Designing an antibody Fv against ribosomal protein bL21

A surface built largely from β-strands poses a mixed chemical problem for an antibody. Its exposed backbone groups and polar side chains need new partners when they give up water, while the nonpolar patches between them are best covered by hydrocarbon. The site considered here is such a surface, on the large ribosomal subunit protein bL21 from the Patescibacteria group. All structures and outcomes below are computed rather than measured, with each mutation assessed from a model of the complex and the quality of its interface.

Target sequence: MKNFAVVRLAGKQHLVSEDDTLVVDGQLASANDTITLSEVLLLVRGDNCQVGTPLVGGASVQAKILSSGKGVKIDVSKFKAKSRYRRKMGFRPIKTTLKIGKIDSQ

Starting Fv: VH: QVQLVQSGAEVKKPGSSVKVSCKASGGFFSSDKFSWVRQAPGQGLEYLGEVIPGFDEINYNKKFKGRVTITADKSTSTAYMELSSLRSEDTAVYYCARLLAQIKLGEPAEEYWGQGTMVTVSS VL: DVVMTQSPLSLPVTLGQPASISCRSSQSLVDGIGISHLNWFQQRPGQSPRRLIYKASNRASGVPDRFSGSGSGTDFTLKISRVEAEDVGVYYCMQDLQLPYTFGQGTKLEIK

Predicted complex (target, then binder):
Amino acid sequence: MKNFAVVRLAGKQHLVSEDDTLVVDGQLASANDTITLSEVLLLVRGDNCQVGTPLVGGASVQAKILSSGKGVKIDVSKFKAKSRYRRKMGFRPIKTTLKIGKIDSQ
Amino acid sequence: QVQLVQSGAEVKKPGSSVKVSCKASGGFFSSDKFSWVRQAPGQGLEYLGEVIPGFDEINYNKKFKGRVTITADKSTSTAYMELSSLRSEDTAVYYCARLLAQIKLGEPAEEYWGQGTMVTVSS
Amino acid sequence: DVVMTQSPLSLPVTLGQPASISCRSSQSLVDGIGISHLNWFQQRPGQSPRRLIYKASNRASGVPDRFSGSGSGTDFTLKISRVEAEDVGVYYCMQDLQLPYTFGQGTKLEIK
């Protein structure tokens, strides 16, 4: 049975296991950059379950950037005063794909 | 405080192997990137490979054609580089470097280097 | 492999004067999101290398602001606005976009 955790990232909670791929909304990041996810709300390692109050102290989840980029373009056309007729509003949410590594407790 | 301490200098015969250790202290070992770089006497820098211990991901410079094995031991917070089938041109100082994982995206890079390990290959 | 070419290879500079080192790569170092994967390292005499600049223009932690990097794609420059005695050493550019990661030949900065 793999270790798993609930982490808070970018205002959302995510249930992750080791080796998961996780897609989050967020800023552009280079592939192979590493990050430590330190906001752990729940940690399960084998038969051991630790519930945060609100965070599990000493717990961390390792993650690596796999890719980052703008997602599917959402075309948001608006017509109003003259200044707005001169621009086409396109919005492409930034998606960052993370690889989840080992889940540690300290 | 973050530190990297490498194993001591070694003198080896051609055809043998050497394993250099790089002991890390401080920080989160498993998320950090450990790189190996060598420098022959009077020469520039050459990348050997890297490991991120928490992912068991290892990248190698293909020039070495499987002669390099890079490992990490989480229980001792130590990265290792082993070079086999040694040749005289492998005489160099071998460095490990530790690039710390970000806690928050966009943080300035924080990187530490070991003191270097001289490996001399002579008959 | 991506070839990194530095110029000059030897750079004598008067204390207090600016210094500039060029690095050219044999192919673009720009990734899919527009970031150039070009690094600058300093190696003082008898010391281990030290990262100065990453992603073309970002200073690593603890690096003085007299060091700056610029450029994109294949042409990059490291500048030192006023050279100090402690800046003596060899400077290397390095790309980390494509394996194997590769260094330039080095530029030896000396005080004349």

Residues are numbered sequentially along each chain, not by an antibody convention. In the starting model, heavy-chain CDR-H1 and CDR-H3 meet the target strand around Thr34 and Thr36, while CDR-H2 lies across the strands bearing target Gln62 and Lys102. The light chain touches target Leu28, Ala29 and Asp33. Each variant is made from, and compared with, the best design so far, called the template.

Heavy-chain E111M, in CDR-H3, is predicted to strengthen binding. Neither glutamate nor methionine makes a steady contact with the target here. Elsewhere, heavy-chain Leu105 gains packing against target Ile65 and Thr96, and light-chain Lys55 gains a hydrogen bond to target Ser30. The effect therefore seems indirect, perhaps a change in how the loop settles. Met111 enters the template.

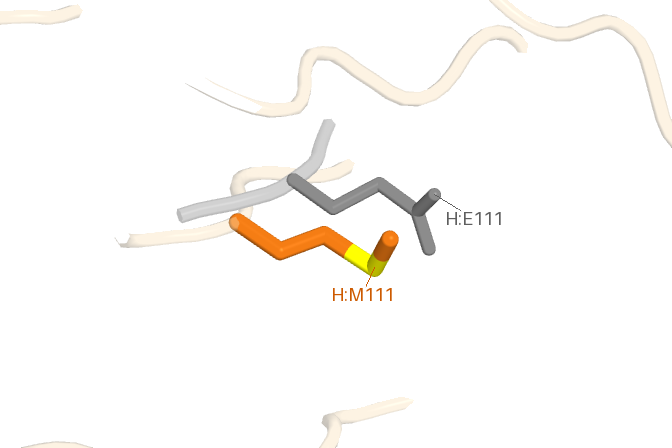
Heavy-chain E111M, with the old side chain in gray and the new in orange; target residues, blue in the close-ups, are too distant to appear here. In every panel, a dashed line is a polar contact in that particular model; some don't hold up in repeat predictions, and the text doesn't count them.

With heavy-chain S31Y, in CDR-H1, predicted affinity is much lower. The serine hydrogen-bonds to target Thr36, bonds through its backbone to Thr34 and rests against Gln62. The tyrosine variant cannot be placed reliably, so its contacts are unknown, but a phenolic ring is plausibly too large for a position so close to the target.

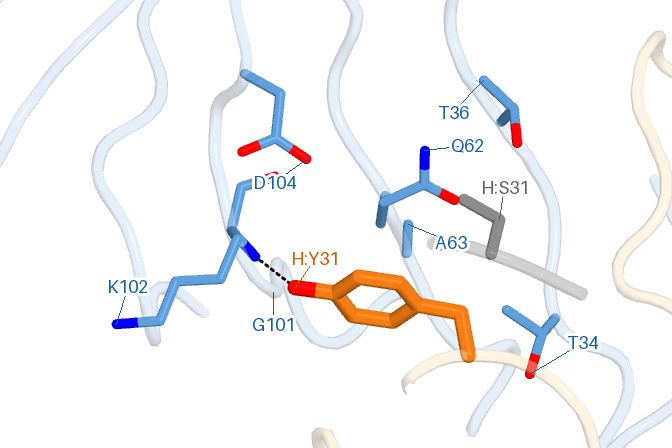
Heavy-chain S31Y, shown with target residues including Thr34, Thr36 and Gln62.

The CDR-H3 mutation heavy-chain Q102H is predicted to be strongly deleterious. Glutamine hydrogen-bonds to target Asp33, lies against Ile35 and pairs its backbone with those of Thr34 and Thr36. Histidine keeps these contacts and also reaches target Ala29. The surrounding packing shifts, however: heavy-chain Leu105 exchanges target Ala29 and Ile65 for Leu28, and heavy-chain Ser30 leaves target Gln62. The ring may displace its neighbors, although the contacts do not explain so large a penalty.

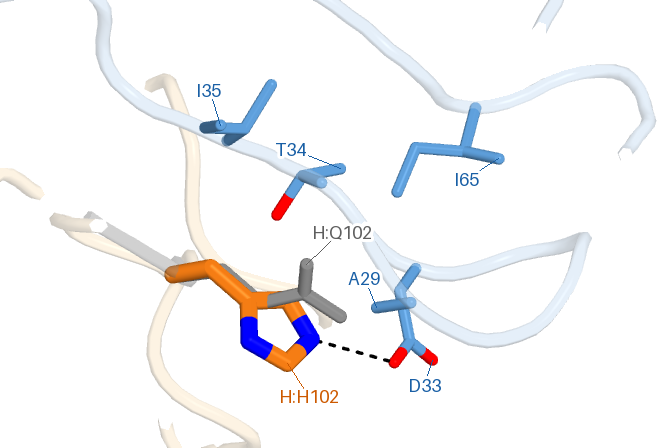
Heavy-chain Q102H beside target Ala29, Asp33, Thr34, Ile35 and Ile65.

Light-chain I33P, in CDR-L1, is predicted to weaken binding. Isoleucine covers target Leu28, Ala29 and Ser68, whereas proline no longer reaches Ala29. Light-chain Asp31 also loses its hydrogen bond to target Ser30. The shorter, constrained residue probably fits this target loop less well, despite a new contact between light-chain Ile35 and target Leu28.

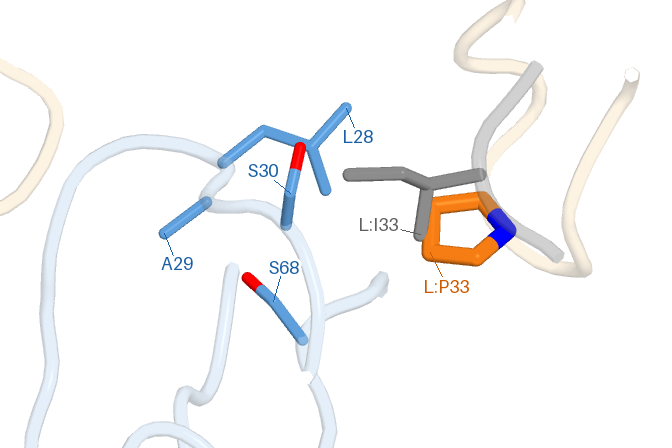
Light-chain I33P with target Leu28, Ala29, Ser30 and Ser68.

For heavy-chain G106L, in CDR-H3, predicted affinity is far lower. Glycine only grazes target Gln27, Leu28 and Ala29, and leucine manages no more than a marginal contact with Leu28. The adjacent heavy-chain Leu105 loses target Ala29 and Ile65, which suggests that the loop needs glycine's small size or backbone freedom to position it.

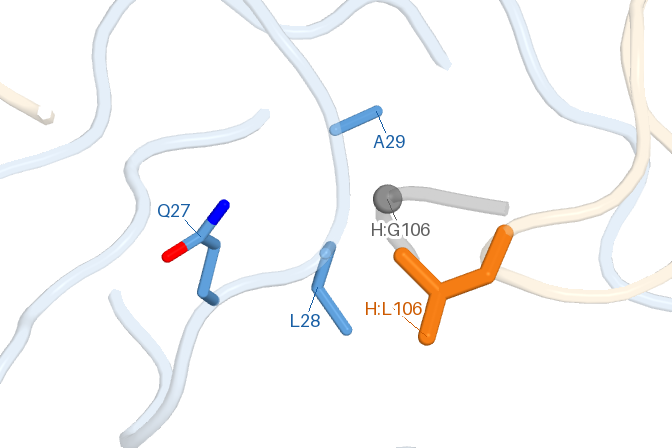
Heavy-chain G106L near target Gln27, Leu28 and Ala29.

Heavy-chain Q102L is predicted to be deleterious. Leucine preserves the backbone pairing with target Thr34 and Thr36 and the contact with Ile35, but cannot hydrogen-bond to Asp33. That loss may contribute, as may the separation of heavy-chain Phe28 from target Ser60. A new hydrogen bond from light-chain Tyr101 to target Asn32 apparently does not compensate.

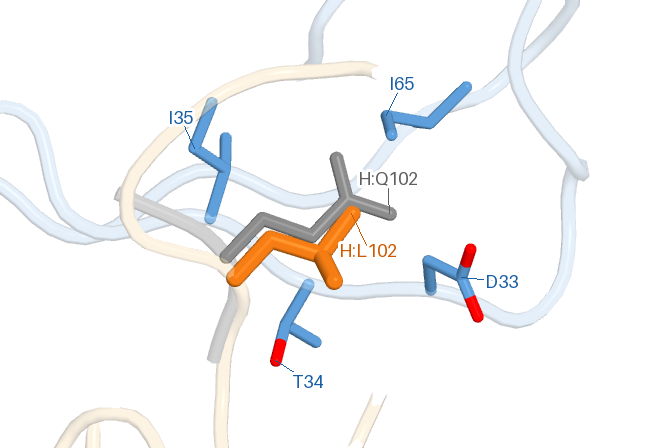
Heavy-chain Q102L with target Asp33, Thr34, Ile35 and Ile65.

In CDR-H2, heavy-chain F55Y is predicted to weaken binding greatly. Phenylalanine lies across the target segments Gln62 to Lys64 and Lys99 to Gly101. Tyrosine retains part of this packing and forms hydrogen bonds to the backbone of both segments. A likely reading is that these bonds do not repay the cost of removing water from the hydroxyl and accommodating it against the strands.

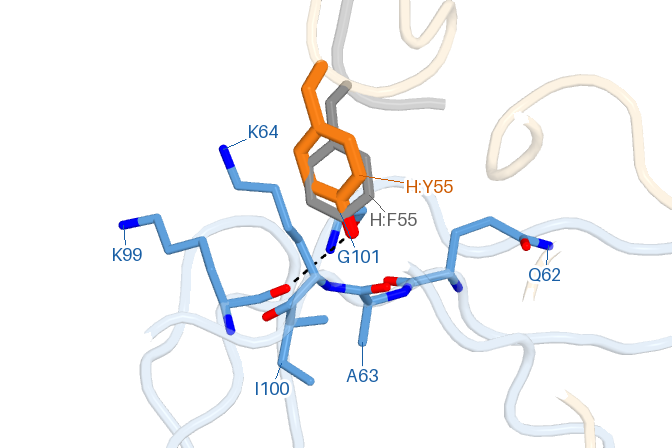
Heavy-chain F55Y against target Gln62 to Lys64 and Lys99 to Gly101.

Heavy-chain F55R gives a much lower predicted affinity. No dependable arrangement of the complex emerges, so the arginine's contacts cannot be described. A flexible, charged side chain presumably makes a poor substitute for the ring, especially beside target Lys64 and Lys99, which carry the same charge.

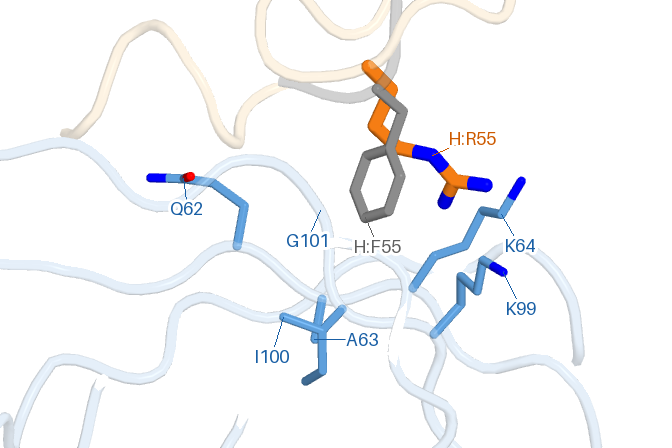
Heavy-chain F55R, superimposed on the template's pose, with target Gln62 to Lys64 and Lys99 to Gly101.

Heavy-chain Q102P is predicted to be beneficial. Proline keeps the backbone hydrogen bond with target Thr36 but loses that with Thr34, as expected of a residue without an amide hydrogen. The side-chain contacts with target Asp33 and Ile35 also disappear, along with some packing by heavy-chain Leu105. The contacts thus do not explain the gain; proline may instead hold CDR-H3 nearer its bound shape. The template now carries Pro102 with Met111.

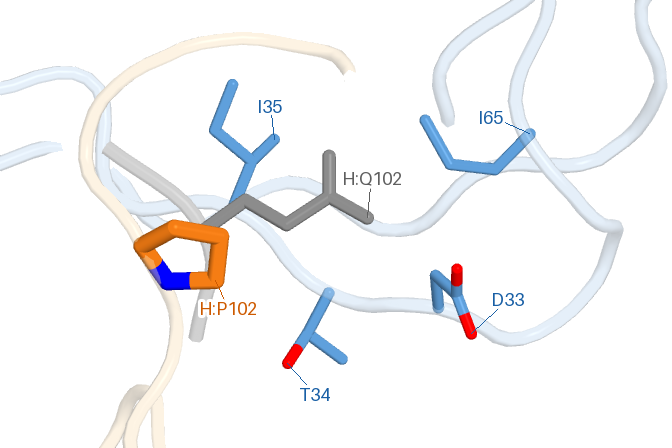
Heavy-chain Q102P with target Asp33, Thr34, Ile35 and Ile65.

Heavy-chain K104R, in CDR-H3, is predicted to be neutral. Lysine and arginine alike merely brush target Ile35, so exchanging one long cation for another probably alters little. The template keeps lysine.

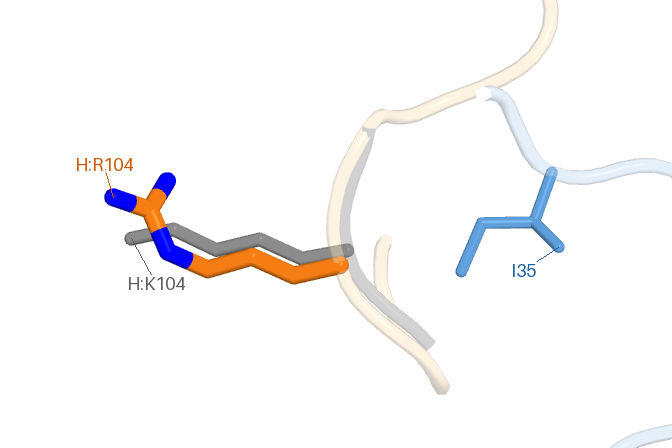
Heavy-chain K104R near target Ile35.

With heavy-chain D56N, in CDR-H2, predicted affinity is essentially unchanged. Aspartate has only a glancing contact with target Lys102, and asparagine has no persistent partner. The charge appears to contribute little in this template, and the mutation is not retained.

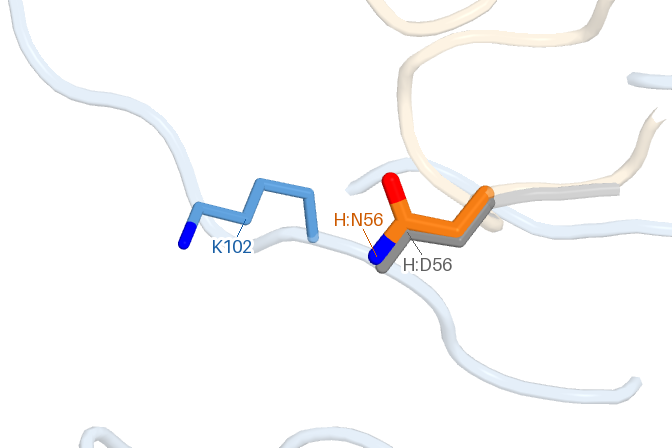
Heavy-chain D56N near target Lys102.

Heavy-chain P102R is predicted to weaken binding sharply. Arginine forms a salt bridge with target Asp33, lies against Ile35 and restores the backbone bond with Thr34. Farther away, heavy-chain Phe28 and Ser30 lose their packing against target Ser60 and Gln62, and heavy-chain Gly54 loses its backbone bond with target Lys102. The local gains may come at the expense of the other loops. Glutamine, histidine, leucine and arginine all touch the target more extensively than proline yet fare worse, which points to loop geometry as the main concern here.

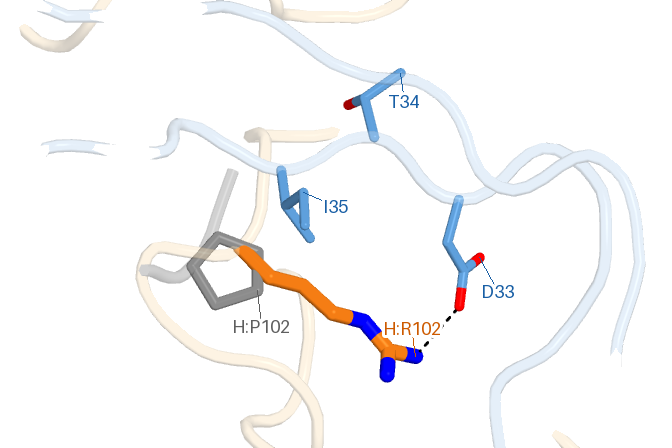
Heavy-chain P102R beside target Asp33, Thr34 and Ile35.

Heavy-chain F55H is predicted to be highly deleterious. The modelled complex is too uncertain to show what replaces phenylalanine's packing across the strands. Histidine is aromatic but polar, so the result suggests, as tyrosine does, that a ring alone is insufficient.

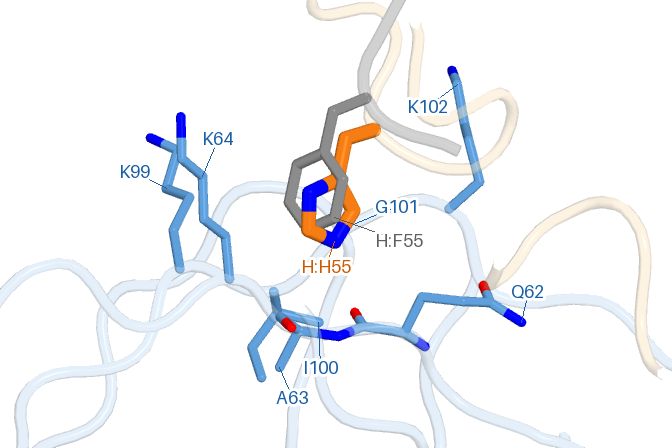
Heavy-chain F55H with target Gln62 to Lys64 and Lys99 to Lys102.

Heavy-chain F55L leaves predicted affinity about the same. Leucine covers less of the patch than phenylalanine, touching only target Gln62 and Lys64. Its tolerance, set against the results for tyrosine, arginine and histidine, implies that nonpolar character matters more here than aromaticity. Phenylalanine stays in the template.

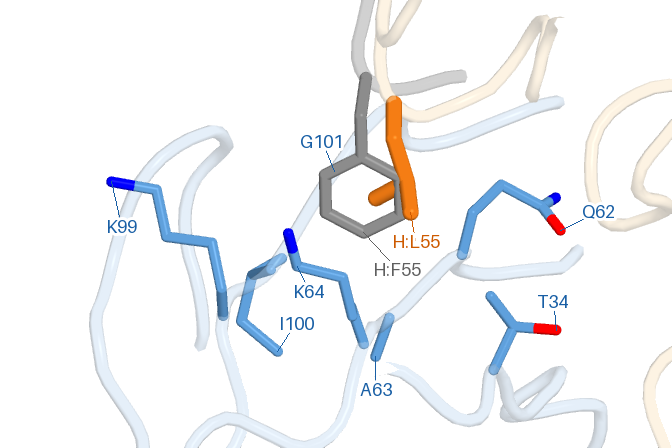
Heavy-chain F55L with target Thr34, Gln62 to Lys64 and Lys99 to Gly101.

For heavy-chain P53H, in CDR-H2, predicted affinity is much higher. Proline has no steady target contact, whereas histidine rests against target Lys102, whose long aliphatic stem offers a surface for a ring. Heavy-chain Ser31 also trades its hydrogen bond to target Thr36 for bonds to Gln62 and the backbone of Ile35, while heavy-chain Ile52 and Phe55 release target Thr34 and Ile100, respectively. Both the new packing and a resettling of the loops once proline is removed may contribute. His53 joins the template.

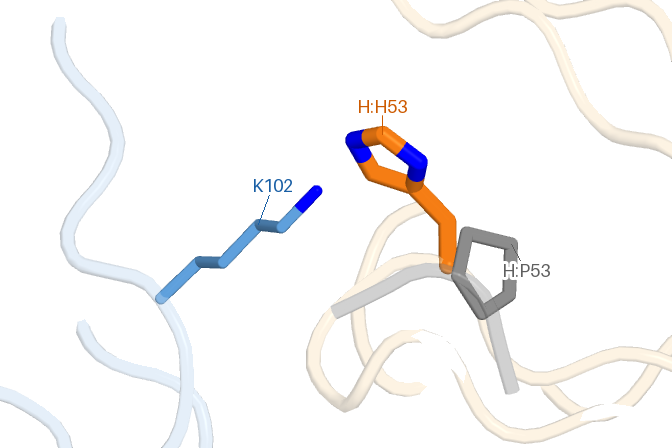
Heavy-chain P53H beside target Lys102.

Heavy-chain S31N is predicted to weaken binding substantially. In this template, serine hydrogen-bonds with target Thr34, Ile35 and Gln62. Asparagine stays in contact with target Gln62 and reaches Ser60, but abandons Thr34 and Ile35, and heavy-chain His53 comes away from target Lys102. Together with the tyrosine result, this suggests that even a modestly larger residue cannot link the strands as serine does.

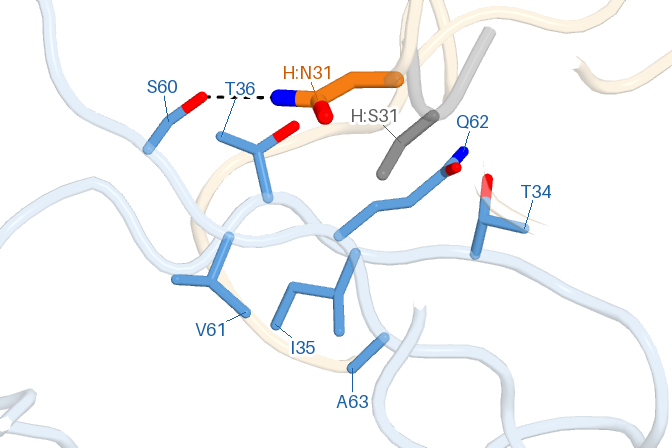
Heavy-chain S31N with target Thr34 to Thr36 and Ser60 to Ala63.

The best design overall combines heavy-chain E111M, Q102P and P53H with an unchanged light chain. Its interface is modelled with confidence, and its predicted affinity is much higher than that of the starting Fv.

Final Fv: VH: QVQLVQSGAEVKKPGSSVKVSCKASGGFFSSDKFSWVRQAPGQGLEYLGEVIHGFDEINYNKKFKGRVTITADKSTSTAYMELSSLRSEDTAVYYCARLLAPIKLGEPAEMYWGQGTMVTVSS VL: DVVMTQSPLSLPVTLGQPASISCRSSQSLVDGIGISHLNWFQQRPGQSPRRLIYKASNRASGVPDRFSGSGSGTDFTLKISRVEAEDVGVYYCMQDLQLPYTFGQGTKLEIK

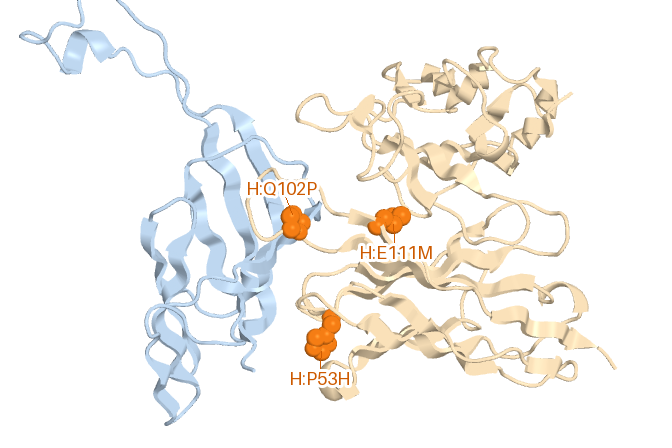
The final complex, with the target in pale blue, the binder in pale orange and the side chains that differ from the start as orange spheres.

The predictions favor a binder that meets the target's strands closely, with backbone pairing from heavy-chain Pro102 to target Thr36 and from heavy-chain Gly54 to target Lys102. On the heavy chain, they prefer a small serine at position 31 between target Thr34 and Gln62, histidine at 53 against target Lys102, and a nonpolar phenylalanine or leucine at 55 over target Gln62 and Lys64. In CDR-H3 they favor proline at 102, glycine at 106 and methionine at 111, probably for their influence on loop shape. Light-chain Ile33 supplies hydrophobic cover for target Leu28 and Ala29. Salt bridges complete the final model, joining heavy-chain Asp56 and Glu57 to target Lys102 and Lys64, and light-chain Lys55 to target Asp33, although no variant shows that they are required.

The predictions disfavor added bulk at heavy-chain positions 31 and 106, polar or charged groups at heavy-chain position 55, and proline at light-chain position 33. They also caution against adding a hydrogen bond or salt bridge when it costs the neighboring loops their contacts with the target.